The target is 5-formyltetrahydrofolate cyclo-ligase from Flavobacteriaceae.

Target sequence: MTKKELRTLYKQKRNALSAEERDLLSQQIAERLLLFPNSLWEYHTYHIFLPIERLAEINTNYILNILRDKNKQIVVPKMDSNTRTLSSILLTKDTQLINNAWGIPEPKQGVIITPETIDVVFVPLLAYDKYGNRIGYGGGYYDRFLSECRGETLKIGLSYFPPENNFYALRNATDVFLDYTITPSANYTLTKRKY

Starting nanobody, numbered sequentially along the chain: EVQLVESGGGLVQPGGSLRLSCAASGFEIKYFLMSWVRQAPGKGLEWIGRIRFSGSTGYNPSLESLVTISRDNSKNTLYLQMNSLRAEDTATYYCARERLDLSGGKLYYELGVWGQGTTVTVSS

Every structure and binding outcome here is computed, not measured in an experiment.

The first trial makes E98L+L100Q in the binder's CDR3. E98 only grazes target Q28 and E31, while L100 rests against target L24 and Q28, with a backbone hydrogen bond to Q28. Predicted affinity decreases sharply, and the starting design remains the running best. The variant has no reliable pose, but a polar glutamine may be a poor partner for target L24.

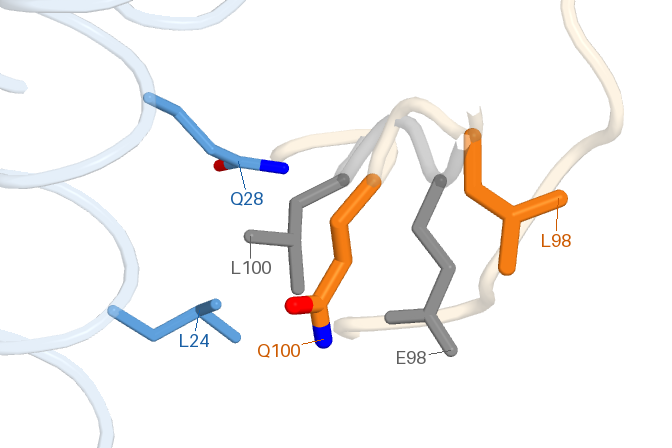
L100Q+E98L near target L24 and Q28, with old side chains gray, new ones orange and target residues blue. Only one of the repeated predictions is pictured each time, with dashes for its possible hydrogen bonds; a bond that most other predictions lack is treated as absent in the text.

Next comes L33D+R52G. In CDR1, L33 touches target L24 and Q27 and makes a backbone hydrogen bond to E31. In CDR2, R52 forms salt bridges with target E20 and D23 and leans on L24. The variant is predicted to bind far more weakly and is dropped. Adding an acid while removing a positive charge plausibly suits this acidic helix poorly, though no dependable structure confirms it.

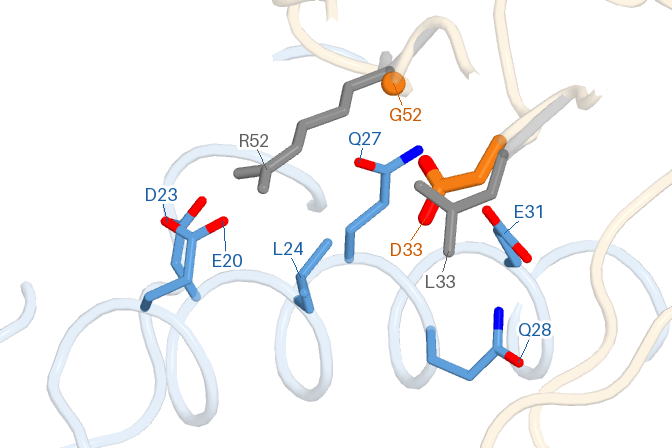
L33D+R52G beside target E20, D23, L24, Q27 and E31.

F32Y+L100F changes the CDR1 ring lying against target E31, L34 and L35, along with the leucine on target L24 and Q28. The pair is computed to be strongly unfavorable, with no clear binding mode. The hydroxyl may be costly to bury, or phenylalanine too bulky at binder position 100.

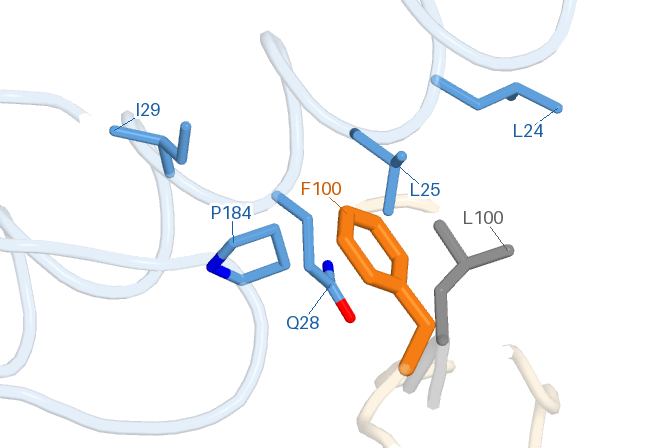
L100F among target L24, L25, Q28, I29 and P184.

F32L+L100G puts smaller residues at those same two contacts. By the model, this nanobody is much less likely to bind. It cannot be placed with confidence, perhaps because both substitutions remove nonpolar surface that covered target leucines.

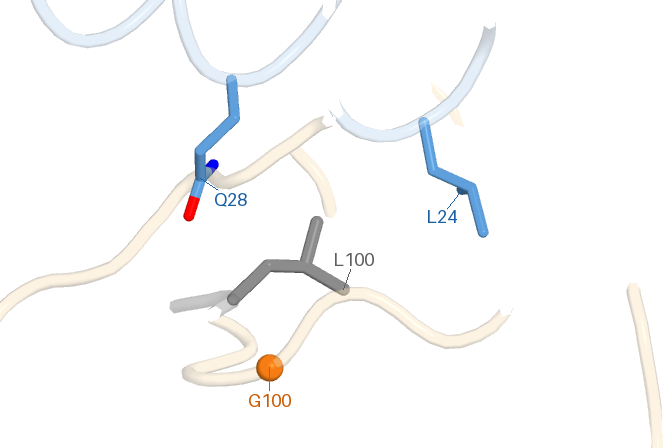
L100G next to target L24 and Q28.

R52D+E110Y reverses the charge facing target E20 and D23 and replaces a CDR3 glutamate that has no lasting target contact. Predicted affinity is far lower than for the starting design. Lost salt bridges could contribute, but without a trustworthy pose or separate tests, neither substitution can be blamed.

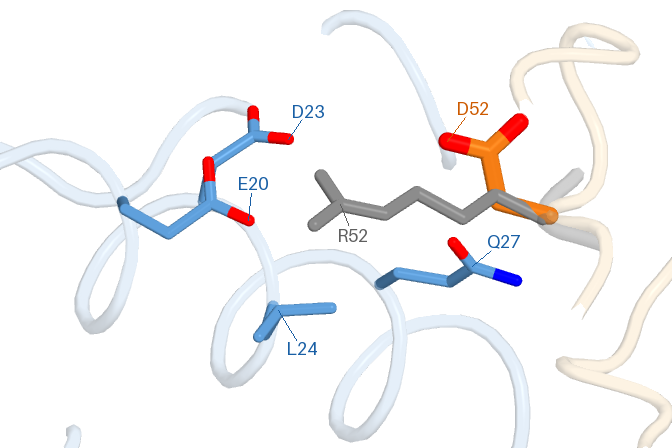
R52D with target E20, D23, L24 and Q27.

In Y31R+L100T, the CDR1 tyrosine being replaced lies against target L34, I66 and D69 and hydrogen-bonds to D69, while the leucine covers target L24 and Q28. Predicted affinity decreases steeply, and the pose is uncertain. Arginine could in principle pair with target D69, but both substitutions probably sacrifice hydrophobic packing.

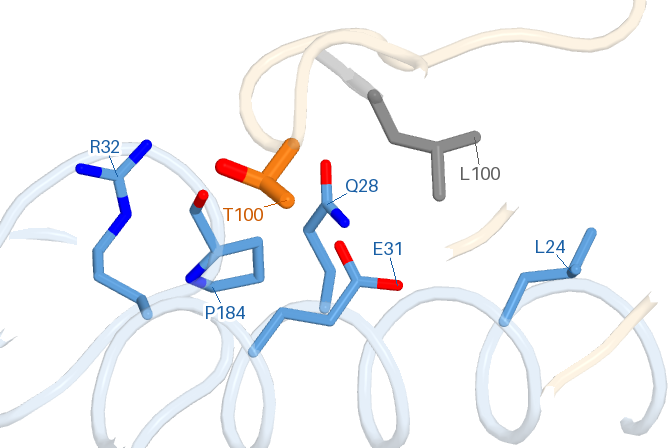
L100T near target L24, Q28, E31, R32 and P184.

F32Y+L33Y alters neighbors in CDR1, where F32 meets target E31, L34 and L35, and L33 meets target L24 and Q27. The result is predicted to bind much more weakly, so the starting design still stands. No firm pose emerges, and one possibility is that larger, more polar side chains fit badly so close to the helix.

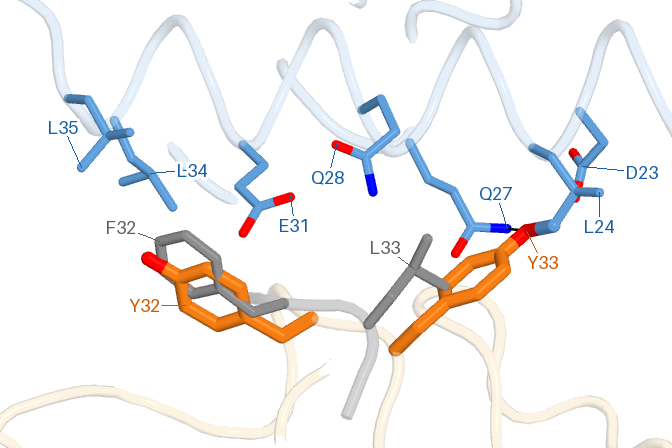
F32Y+L33Y facing target L24, Q27, E31, L34 and L35.

R99V+D101T changes the residues flanking binder L100. R99 brushes target Q28 and R32, and D101 just reaches target S185. Predicted affinity increases, and this becomes the running best. V99 keeps the same light contacts, T101 has no steady partner, and binder R50 now settles against target L24. Removing a positive charge near target R32 may help, or the two beta-branched residues may steady the loop.

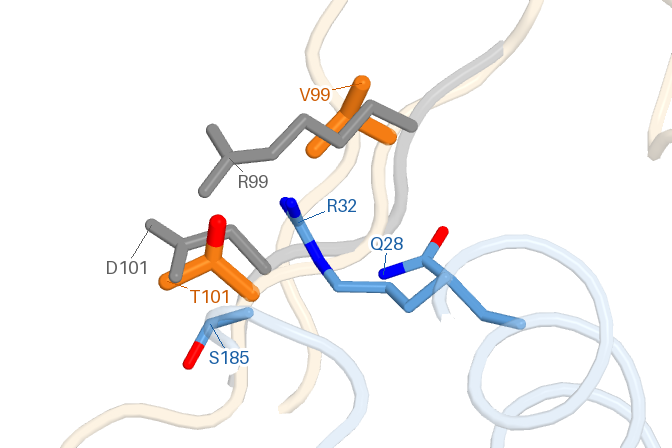
R99V+D101T alongside target Q28, R32 and S185.

On this new background, F32Y+L33F revisits the binder ring on target E31, L34 and L35 and the leucine on target L24 and Q27. The combination is computed to be highly unfavorable and yields no reliable pose. Omitting the hydroxyl at binder position 33 is not enough, which suggests trouble with ring bulk there, with tyrosine at 32, or with both.

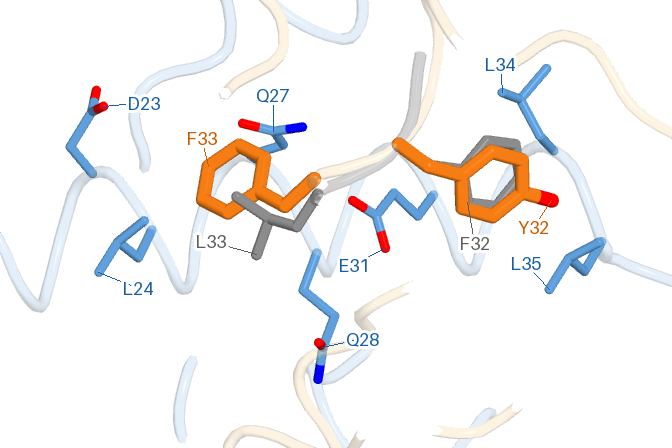
F32Y+L33F beside target L24, Q27, E31, L34 and L35.

L33F+E98H replaces that same leucine together with the glutamate that skims target Q28 and E31. Predicted affinity is much lower than for the running best. F33 touches target L24, Q27 and E31 and keeps the backbone hydrogen bond, while H98 stays marginal. However, the pose shifts, separating binder R50 from target L24 and binder F53 from target N65. The larger ring may fit only by displacing the nanobody, although histidine could also contribute.

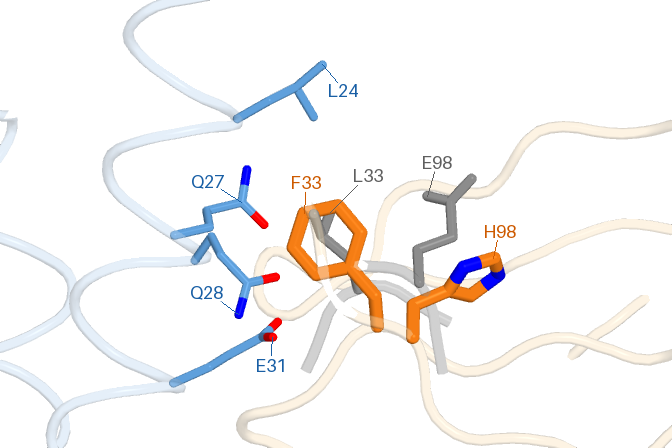
L33F+E98H with target L24, Q27, Q28 and E31.

F32R+L100G puts a charge where the binder touches target E31, L34 and L35 and removes the side chain on target L24 and Q28. The model makes this variant far less likely to bind and gives it no settled position. Any attraction to target E31 presumably cannot repay the loss of hydrophobic contact.

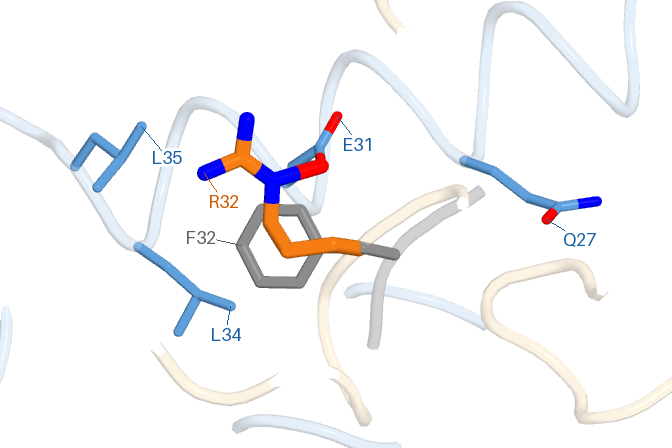
F32R near target Q27, E31, L34 and L35.

L100E+G105F again changes the leucine on target L24 and Q28, now with a CDR3 glycine that has no regular partner. Predicted affinity decreases greatly. The binding mode is unresolved, but burying a carboxylate against target L24 would likely be costly, and losing glycine could strain the loop.

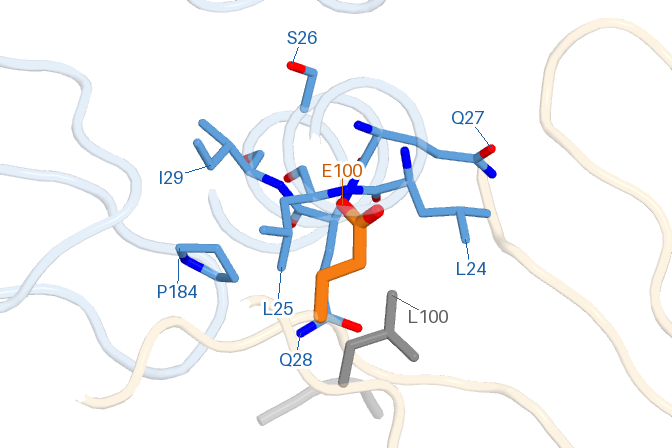
L100E among target L24, L25, Q28, I29 and P184.

G58K+L100I adds a side chain at a CDR2 position with no steady contact and swaps the leucine on target L24 and Q28 for its isomer. This design is predicted to bind more tightly, and both substitutions are carried forward. K58 forms a salt bridge with target E20, which binder R52 gives up. I100 loses its packing against target Q28 but retains the backbone hydrogen bond and the L24 contact.

Elsewhere, binder Y31 gains a backbone hydrogen bond to target Q27, and binder L102 reaches target L25 and Y160, while binder L33 and R50 leave target L24. The benefit may come from the new charge pair, a better seated CDR3, or both.

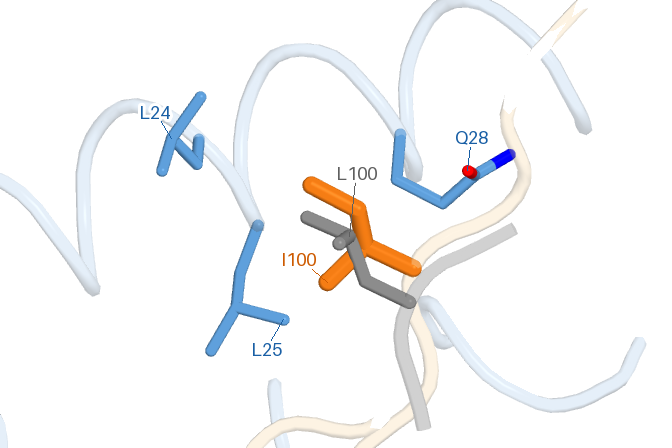
L100I next to target L24, L25 and Q28.

R52D+F53L follows in CDR2. R52 now pairs with target D23, touches L24 and hydrogen-bonds to Y62. F53 lies against target Q27, Y62, N65 and I66, with a backbone hydrogen bond to Q27. Predicted affinity is higher, making this the running best. D52 contacts and hydrogen-bonds to target Q27, and L53 keeps the backbone bond and the contacts with target Q27 and Y62.

The contacts do not readily explain the gain: D52 sits near the like charge of target D23, L53 covers less than the ring did, and binder Y31 loses its bond to target Q27. R52D was also part of an earlier rejected pair, so context seems to matter. Perhaps K58 holding target E20 makes the arginine dispensable.

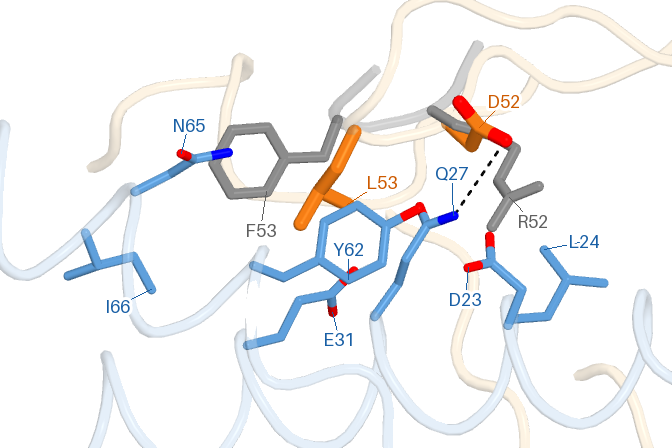
R52D+F53L facing target D23, Q27, Y62, N65 and I66.

I100E+L107H changes two CDR3 residues, the isoleucine on target L24 and the leucine on target E21 and L25. The pair is computed to be very unfavorable and is set aside. No convincing pose remains, probably because polar groups replace side chains that covered target leucines.

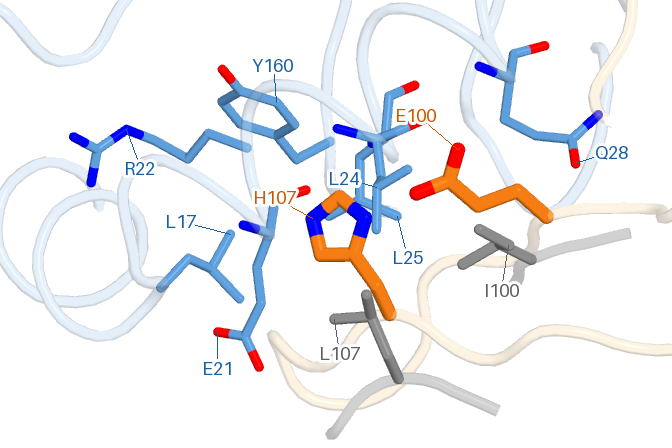
I100E+L107H near target E21, L24, L25 and Q28.

Y31K+L102D replaces the tyrosine on target L34, I66 and D69 and the CDR3 leucine nestled among target L17, L25, Y160 and F161. The variant is predicted to bind far more weakly, leaving the running best unchanged. Its placement is uncertain, but aspartate seems ill suited to that hydrophobic cluster, and lysine lacks the ring's broad surface.

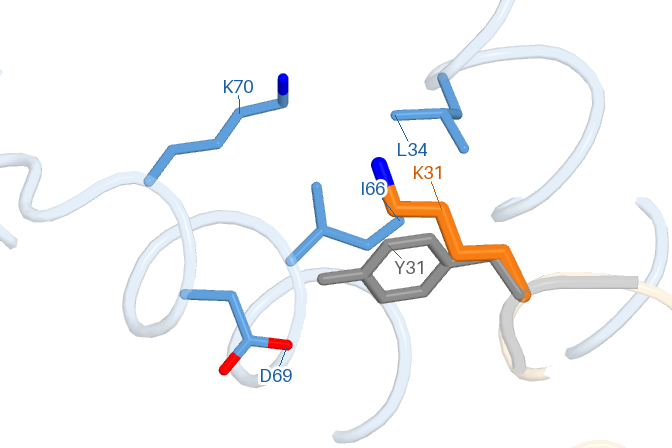
Y31K beside target L34, I66, D69 and K70.

The best design overall carries R52D+F53L+G58K+R99V+L100I+D101T. Its interface is modelled with confidence, and its predicted affinity is far higher than that of the starting nanobody.

Final sequence: EVQLVESGGGLVQPGGSLRLSCAASGFEIKYFLMSWVRQAPGKGLEWIGRIDLSGSTKYNPSLESLVTISRDNSKNTLYLQMNSLRAEDTATYYCAREVITLSGGKLYYELGVWGQGTTVTVSS

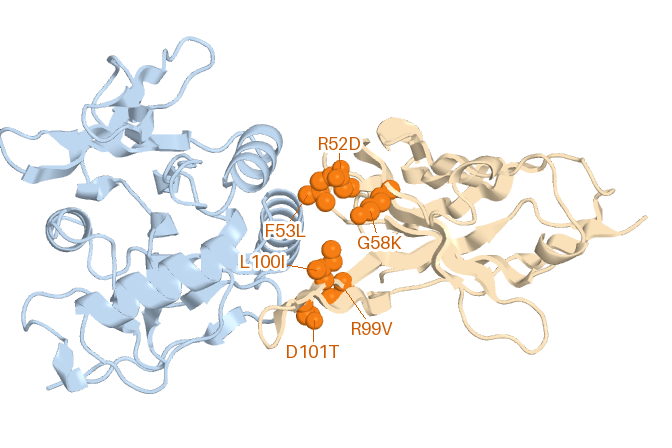
The final complex, with the target pale blue, the binder pale orange and side chains that differ from the start as orange spheres.

The predictions favor a binder that covers this target's exposed leucines with well-fitted nonpolar side chains. In CDR1, that means aromatic Y31 against target L34 and I66, F32 against target L34 and L35, and a modestly sized L33 beside target Q27. In CDR3, it means aliphatic I100 on target L24, L102 among target L17, L25, Y160 and F161, and L107 on target E21 and L25, with small uncharged residues at 99 and 101.

Polar contacts complete the favored interface. Binder K30 and K58 pair with target D69 and E20, binder D52 and L53 hydrogen-bond to target Q27, and backbone hydrogen bonds link binder positions 33, 100 and 102 to target E31, Q28 and S185.

The predictions disfavor charged or polar replacements at the hydrophobic positions, rings at binder 33 or 100, glycine at 100, and every replacement tried for F32. Because all substitutions come in pairs, these preferences are inferred from combinations and are best supported where a position is sampled repeatedly.